The binder covers a largely helical face of a response regulatory domain-containing protein from Salibaculum, where exposed hydrophobic side chains lie among charged ones and loops line the edges. It is a 63-residue minibinder with three helices and a tail. All structures and outcomes here come from computational modelling, so they are plausible predictions that no experiment has checked.

Target sequence: MFNVFDGPDAKCIILSSRPFVLDSLRDLLEQNEAELVQVTDYTALDRTLRCDPEVNFVIIDLDSFDSVISQFESLSRMRVAHCDRPTILLSEEFETDEFGTHRKMLGDISLRVPVLHASLEIALLQAPVNNLEWRKHLDAVPSAPDLAQSAQHEAIGYMHA

Starting binder: NSSAEAREAFFDSIFQNPKFREEMEQAEEEVKKASKATQLKYLLKAMKAFFKENGLDDFFDED

The two are predicted to dock like this:
Amino acid sequence: MFNVFDGPDAKCIILSSRPFVLDSLRDLLEQNEAELVQVTDYTALDRTLRCDPEVNFVIIDLDSFDSVISQFESLSRMRVAHCDRPTILLSEEFETDEFGTHRKMLGDISLRVPVLHASLEIALLQAPVNNLEWRKHLDAVPSAPDLAQSAQHEAIGYMHA
Amino acid sequence: NSSAEAREAFFDSIFQNPKFREEMEQAEEEVKKASKATQLKYLLKAMKAFFKENGLDDFFDED
């Protein structure tokens, strides 16, 4: 097992109301000398992120809520307001772990529950990289007309087939 | 405006838009029995369609 946080102390916050998810993540993160703090709603999440710049990662247990609609707005607002905090989405309902950026507005990584140790290690390394792409995307939003134009970068569109 | 204020105002205007809210509710109604992964896919697709209808289609990548 590699400790991916050889730099400053790591601090993760999780939005979850499900004890077994919390217990398993705490065990995995403690093996990597990372602290885990829990909140159970987006209001508490926002407050904690505003007050604690040392939080390096946000973890969202999507299964803490019945509806995706009610979470979608709150999660999107969090991603804009706290765009510099790499975010990992969790759900038992994901078919696979996803390490790409196809959900970039909502999160940087998606992991299936139960979370595998190797998947968490990869996520902690990859989420900051994906988060950089999210921040670049947001930095191109000075106004609505510029937003529509700035999202179109020629270097991204190199599909070959 | 600062770029942070512009970003927040832009997203506030989207979430307060009645047509956007109608499209999100319709998307959820269509997939409410599906997995959360499928719900997320359809909600993001609906958001992309809304952006495209309003000349903002460059903001979202293709899924």

Each mutant is built on the baseline, the best design so far, and compared with it. Mutations are always in the binder, and the residues they contact are the target's.

We begin with F15->N, K36->W and D58->N. F15 rests on target E73, S76 and R77, K36 forms salt bridges with target D63 and E93, and D58 grazes H137. The combination is predicted to be very harmful, and no reliable binding pose emerges. Removing an aromatic surface while putting a bulky, neutral ring between acids could explain this, though the effects cannot be separated.

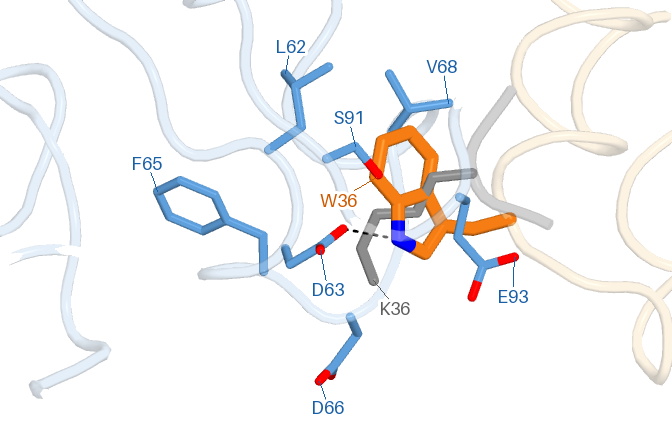
K36->W beside target D63, D66 and E93, with the old side chain gray, the new one orange and target residues blue. Dashes in these pictures mark polar contacts in a single prediction; only those that persist from model to model count as bonds in the text.

Next come S35->N and L40->D. S35 only brushes target E93, whereas L40 nestles against V68, F94 and R103. This mutant is expected to be a much weaker binder, and the model cannot place it with confidence. L40->D is the likelier cause, since burying a carboxylate among hydrophobic groups strips away its water.

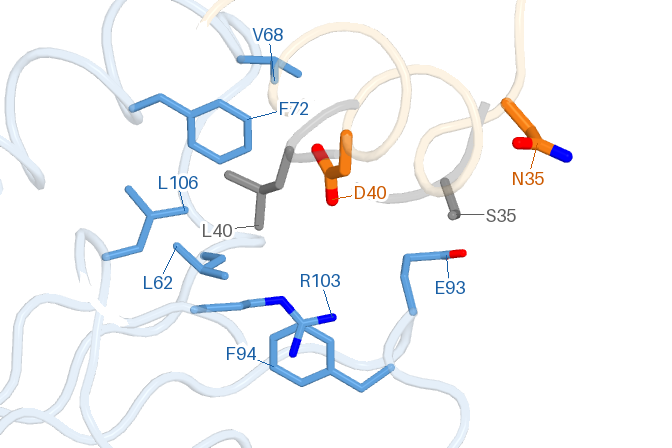
L40->D and S35->N with target V68, E93, F94 and R103.

F11->A and F15->I remove aromatic rings from the first helix, where F11 lies on target V80 and M105, and F15 on E73, S76 and R77. Together they are predicted to be harmful. A11 no longer reaches M105 and I15 loses S76, suggesting that smaller side chains underfill this surface.

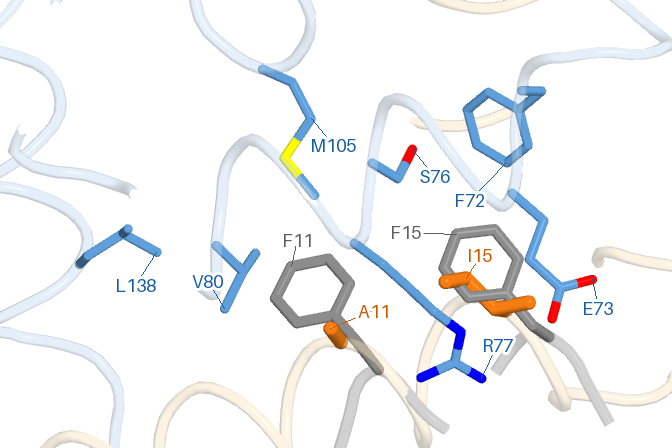
F15->I and F11->A with target E73, S76, R77, V80 and M105.

In A6->L, D12->Y and F59->R, the alanine has no steady partner, D12 pairs with target R77, and F59 sits against H137 and V141. A weaker binder is expected. The pose shifts, Y12 touches R77 without the salt bridge, and L6 and R59 barely reach the target. The lost charge pair may contribute, as may the loosened tail.

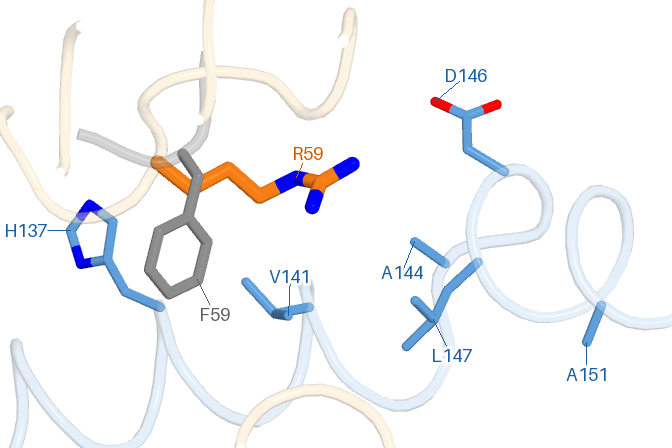
F59->R near target H137 and V141.

The next mutant combines D12->P, F15->Y and L44->N. D12 and F15 both contact target R77, while L44 leans on R103 and L106. The change is predicted to be severely harmful, leaving no trustworthy pose. Proline can disrupt a helix and asparagine suits a hydrophobic contact poorly, so we cannot judge the tyrosine itself.

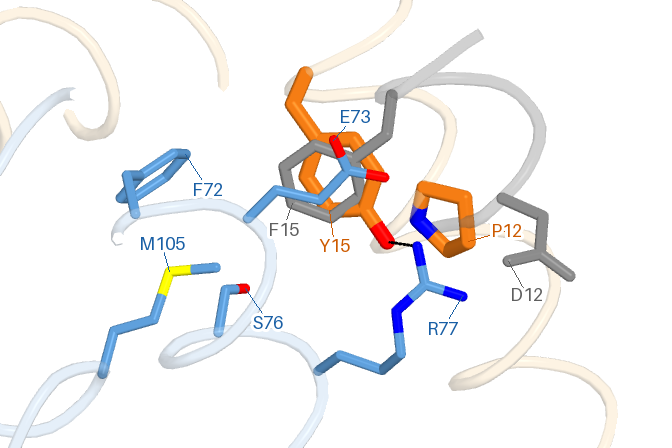
F15->Y and D12->P with target F72, E73, S76 and R77.

A37->D, L44->V and M47->L all fall in the third helix. A37 touches target F94, L44 touches R103 and L106, and M47 touches F72 and M105. The set is predicted to be harmless, with no clear gain. D37 forms a salt bridge with R103 but sits near the like-charged E95, while V44 loses L106 and L47 loses M105. Gains and losses may cancel, and the baseline stays.

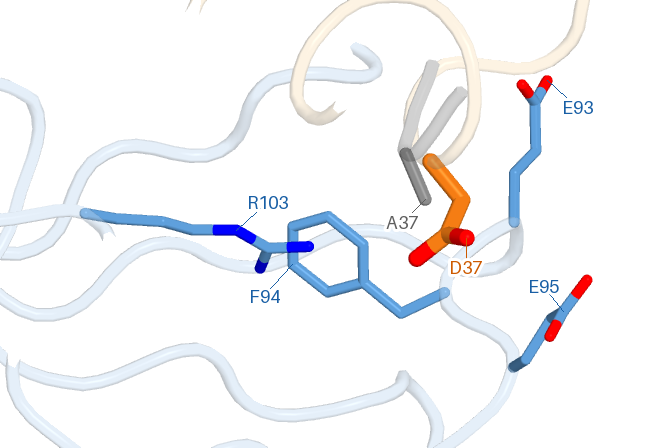
A37->D among target E93, F94, E95 and R103.

Now consider L44->F and F59->M, replacing the leucine on target R103 and L106 and the phenylalanine on H137 and V141. The pair is expected to make a much stronger binder and becomes the baseline. F44 adds M105 to the leucine's partners, and M59 lies against W134 and H137. Fuller hydrophobic packing is a plausible reason, but neither mutation is tested alone.

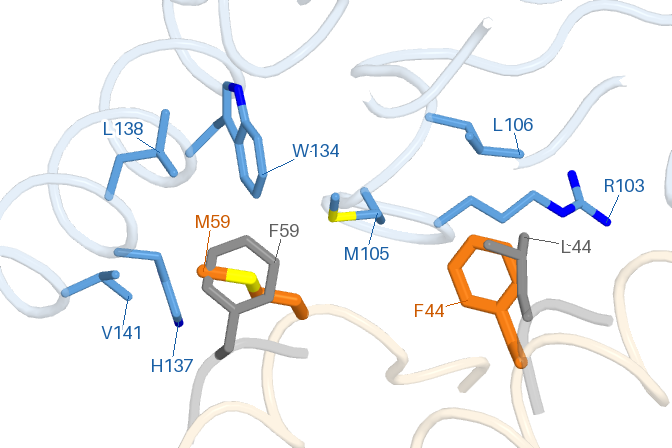
F59->M and L44->F with target R103, M105, L106, W134 and H137.

S2->M, D61->M and D63->N alter the binder's ends. S2 has no lasting contact, and the aspartates skim the target loop around H102. They are predicted to be strongly harmful. The new residues make glancing contacts at most, and F44 slips off M105. Losing negative charge near target R103 and K104 might matter, but the contacts hardly explain so large a drop.

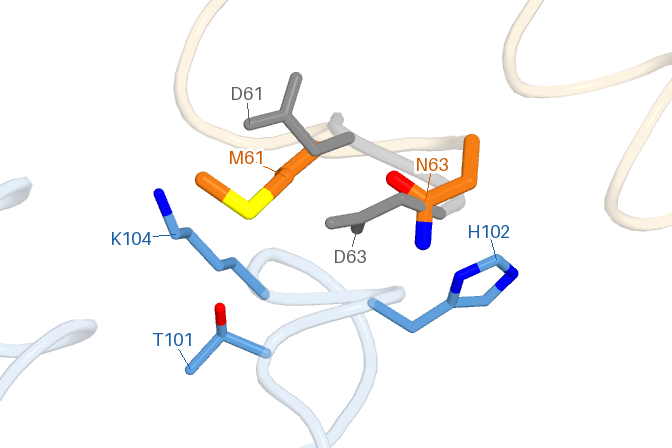
D61->M and D63->N near target T101, H102 and K104.

With A6->V, S35->P and E53->R, only the serine has a steady partner, target E93. The mutant is expected to bind far more weakly. P35 keeps that contact, V6 grazes P142 and R53 finds no partner, while the binder's second helix loses packing on target I69 and F72. The effect may be indirect, through the binder's own shape.

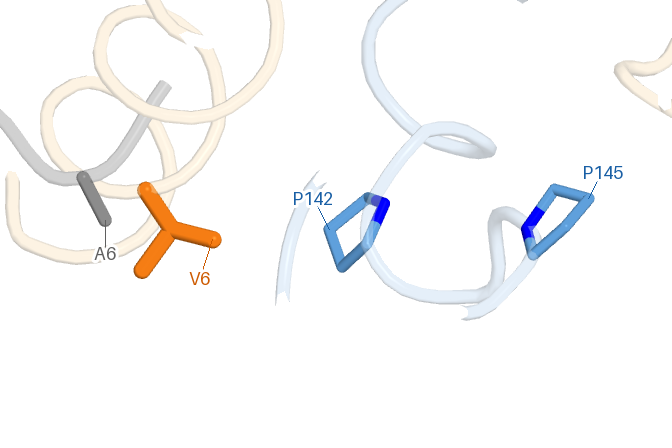
A6->V near target P142 and P145.

E8->A and E62->I each remove an acid. E8 rests on target A81, and E62 lightly touches H102 and R103. The result is predicted to be very harmful, with no dependable pose. These modest contacts do not account for it, although attraction to the target's basic residues could be involved.

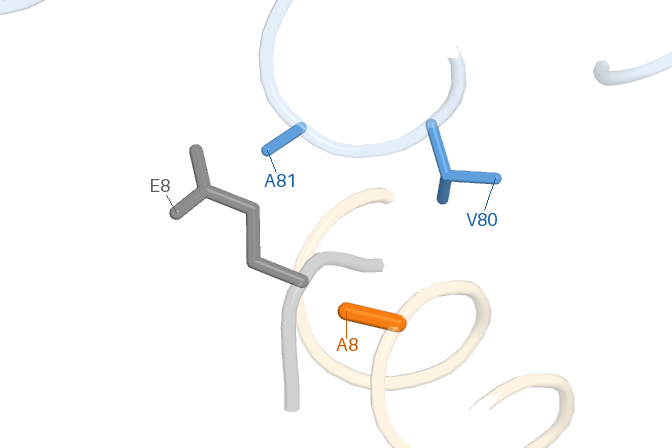
E8->A beside target V80 and A81.

Another mutant carries F10->I, F44->L and M59->S. F10 contacts target L147, F44 covers R103, M105 and L106, and M59 meets W134 and H137. We get what is expected to be a much weaker binder, in a shifted pose. L44 keeps the same partners, but I10 and S59 barely touch the target. Shrinking several hydrophobic side chains at once may remove too much support.

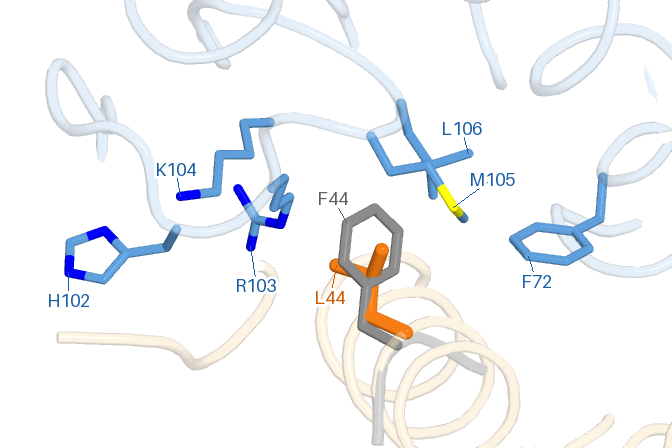
F44->L with target F72, R103, M105 and L106.

Then come A37->V, D61->L and E62->D. A37 sits on target F94, while both acids only brush the loop around R103. This set is predicted to be helpful, and all three mutations enter the baseline. V37 stays on F94, L61 packs against M105, and D62 makes a backbone-to-backbone hydrogen bond with R103. Binder F60 also gains K104 and W134, so a better-seated tail may explain the improvement.

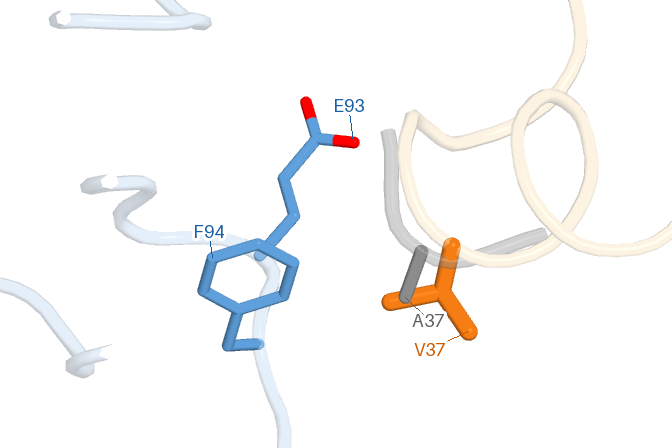
A37->V beside target E93 and F94.

E28->Y and Y42->F change a glutamate that skims target S67, I69 and S70 and a tyrosine with no regular contact. The pair is predicted to be harmful. Y28 reaches I69, but the pose moves and binder A27 and V31 lose that same residue. The large ring may crowd out its neighbours.

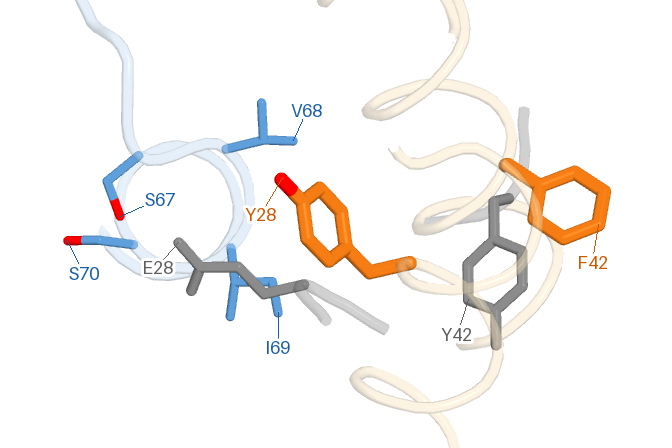
E28->Y and Y42->F, with target S67, V68, I69 and S70.

E53->M, D62->Q and D63->M again remove acids. E53 grazes target Y158, D62 holds the backbone bond to R103, and D63 brushes H102 and R103. A far weaker binder is expected. M63 packs on R103, but the pose shifts, the backbone bond disappears and binder F60 leaves K104. The tail probably depends on its shape or charge to stay seated.

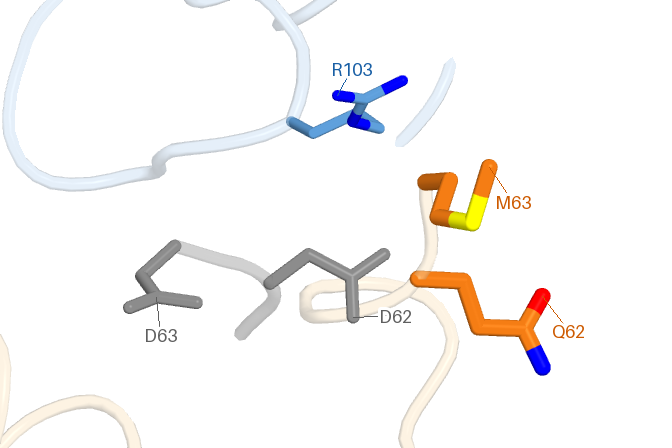
D63->M and D62->Q near target R103.

F60->L and D62->S also change the tail. F60 contacts target K104, M105, W134 and H137 and, like D62, hydrogen-bonds backbone to backbone with the target. The prediction is that they are very harmful. In the shifted pose, L60 barely reaches K104 and S62 has no steady partner. The tail appears to lose its anchorage, through either mutation or both.

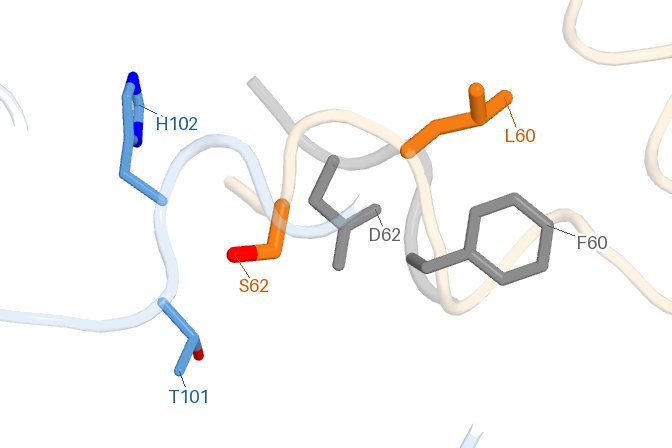
F60->L and D62->S near target T101 and H102.

Take next E28->A, K41->Y and M59->S. E28 lies loosely by target I69, K41 has no consistent partner, and M59 touches H137. The mutant is expected to be a stronger binder, and it becomes the baseline. The pose adjusts, A28 packs on I69, Y41 covers R103 and L106, and binder E8 gains a salt bridge with target R50. These gains probably outweigh S59's looser contact. M59->S has now appeared with opposite outcomes, which shows how much context matters.

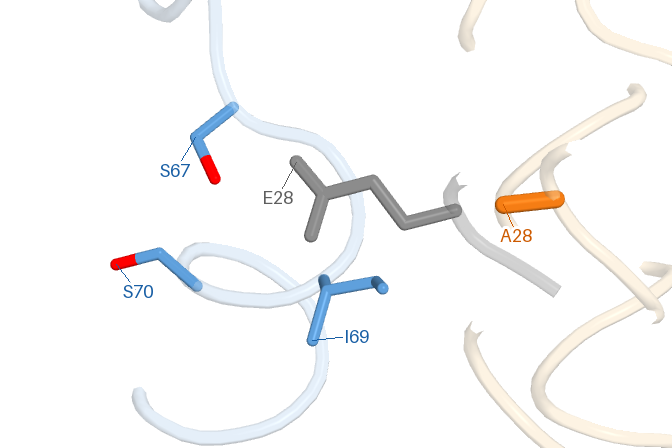
E28->A beside target S67, I69 and S70.

K36->R, V37->A and D62->L follow. K36 forms a salt bridge with target D66 and hydrogen bonds to the backbone of F65 and D66, V37 contacts E93 and F94, and D62 bonds to R103's backbone. The combination is predicted to be harmful. R36 trades those lysine bonds for one to Q71, and A37 loses E93. Binder L62 packs on K104 and H137 but gives up the backbone bond. The new contacts seem not to repay the lost polar ones.

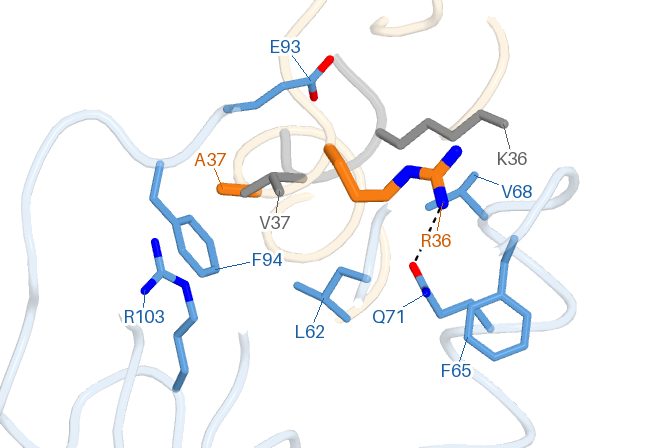
K36->R and V37->A with target F65, V68, Q71, E93 and F94.

In R7->I, F44->L and D63->N, the arginine pairs with target D139 and lies on L138 and V141, F44 covers R103, M105 and L106, and D63 skims H102 and R103. The set is predicted to be harmless, and the baseline stands. I7 loses the salt bridge, while L44 keeps its partners and adds F72, and N63 packs on R103. Compensation is possible, but phenylalanine does not appear essential at 44 in this setting.

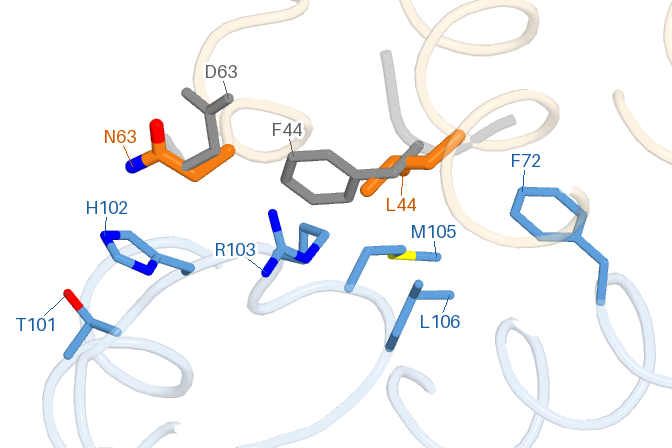
F44->L and D63->N with target F72, R103, M105 and L106.

The best design overall is therefore the baseline carrying E28->A, A37->V, K41->Y, L44->F, F59->S, D61->L and E62->D. It has a confidently modelled interface and is expected to be a much stronger binder than the starting design.

Final binder: NSSAEAREAFFDSIFQNPKFREEMEQAAEEVKKASKVTQLYYLFKAMKAFFKENGLDDSFLDD

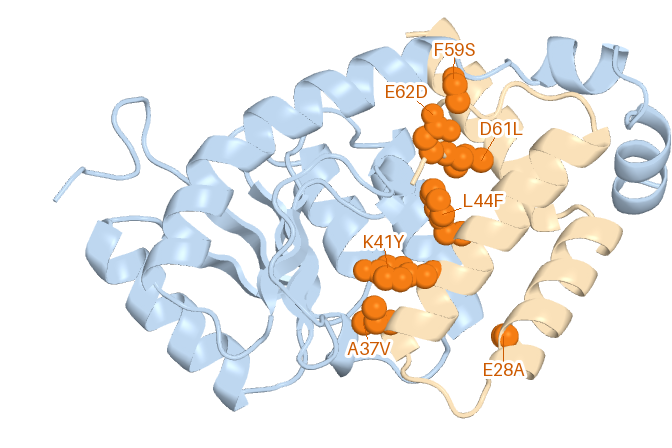
The final complex, with the target pale blue, the binder pale orange and side chains that differ from the start as orange spheres.

What this target wants must be inferred from mutations made in groups. The predictions favor a hydrophobic core, with binder L40 and L43 on target V68 and F72, and phenylalanine or leucine at 44 against R103, M105 and L106. They also favor keeping the phenylalanines on the first helix: F10 by target L147, F11 on V80 and M105, and F15 on F72, E73 and S76. The best design adds a small residue at 28 beside target I69, valine at 37 on F94, and tyrosine at 41 over R103 and L106.

Around this core, the models favor lysine at 36 facing the target's acidic loop at D66, and aspartate at 12 opposite R77. In the tail they favor F60 against target W134 and H137, L61 on M105, and aspartate at 62, whose backbone meets R103. Position 59 can be small in a suitable setting.

The predictions argue against a buried charge at 40, a polar residue at 44, proline at 12 or 35, and bulky rings at 28 or 36. They also counsel against removing several acids at once, even ones that hardly touch the target.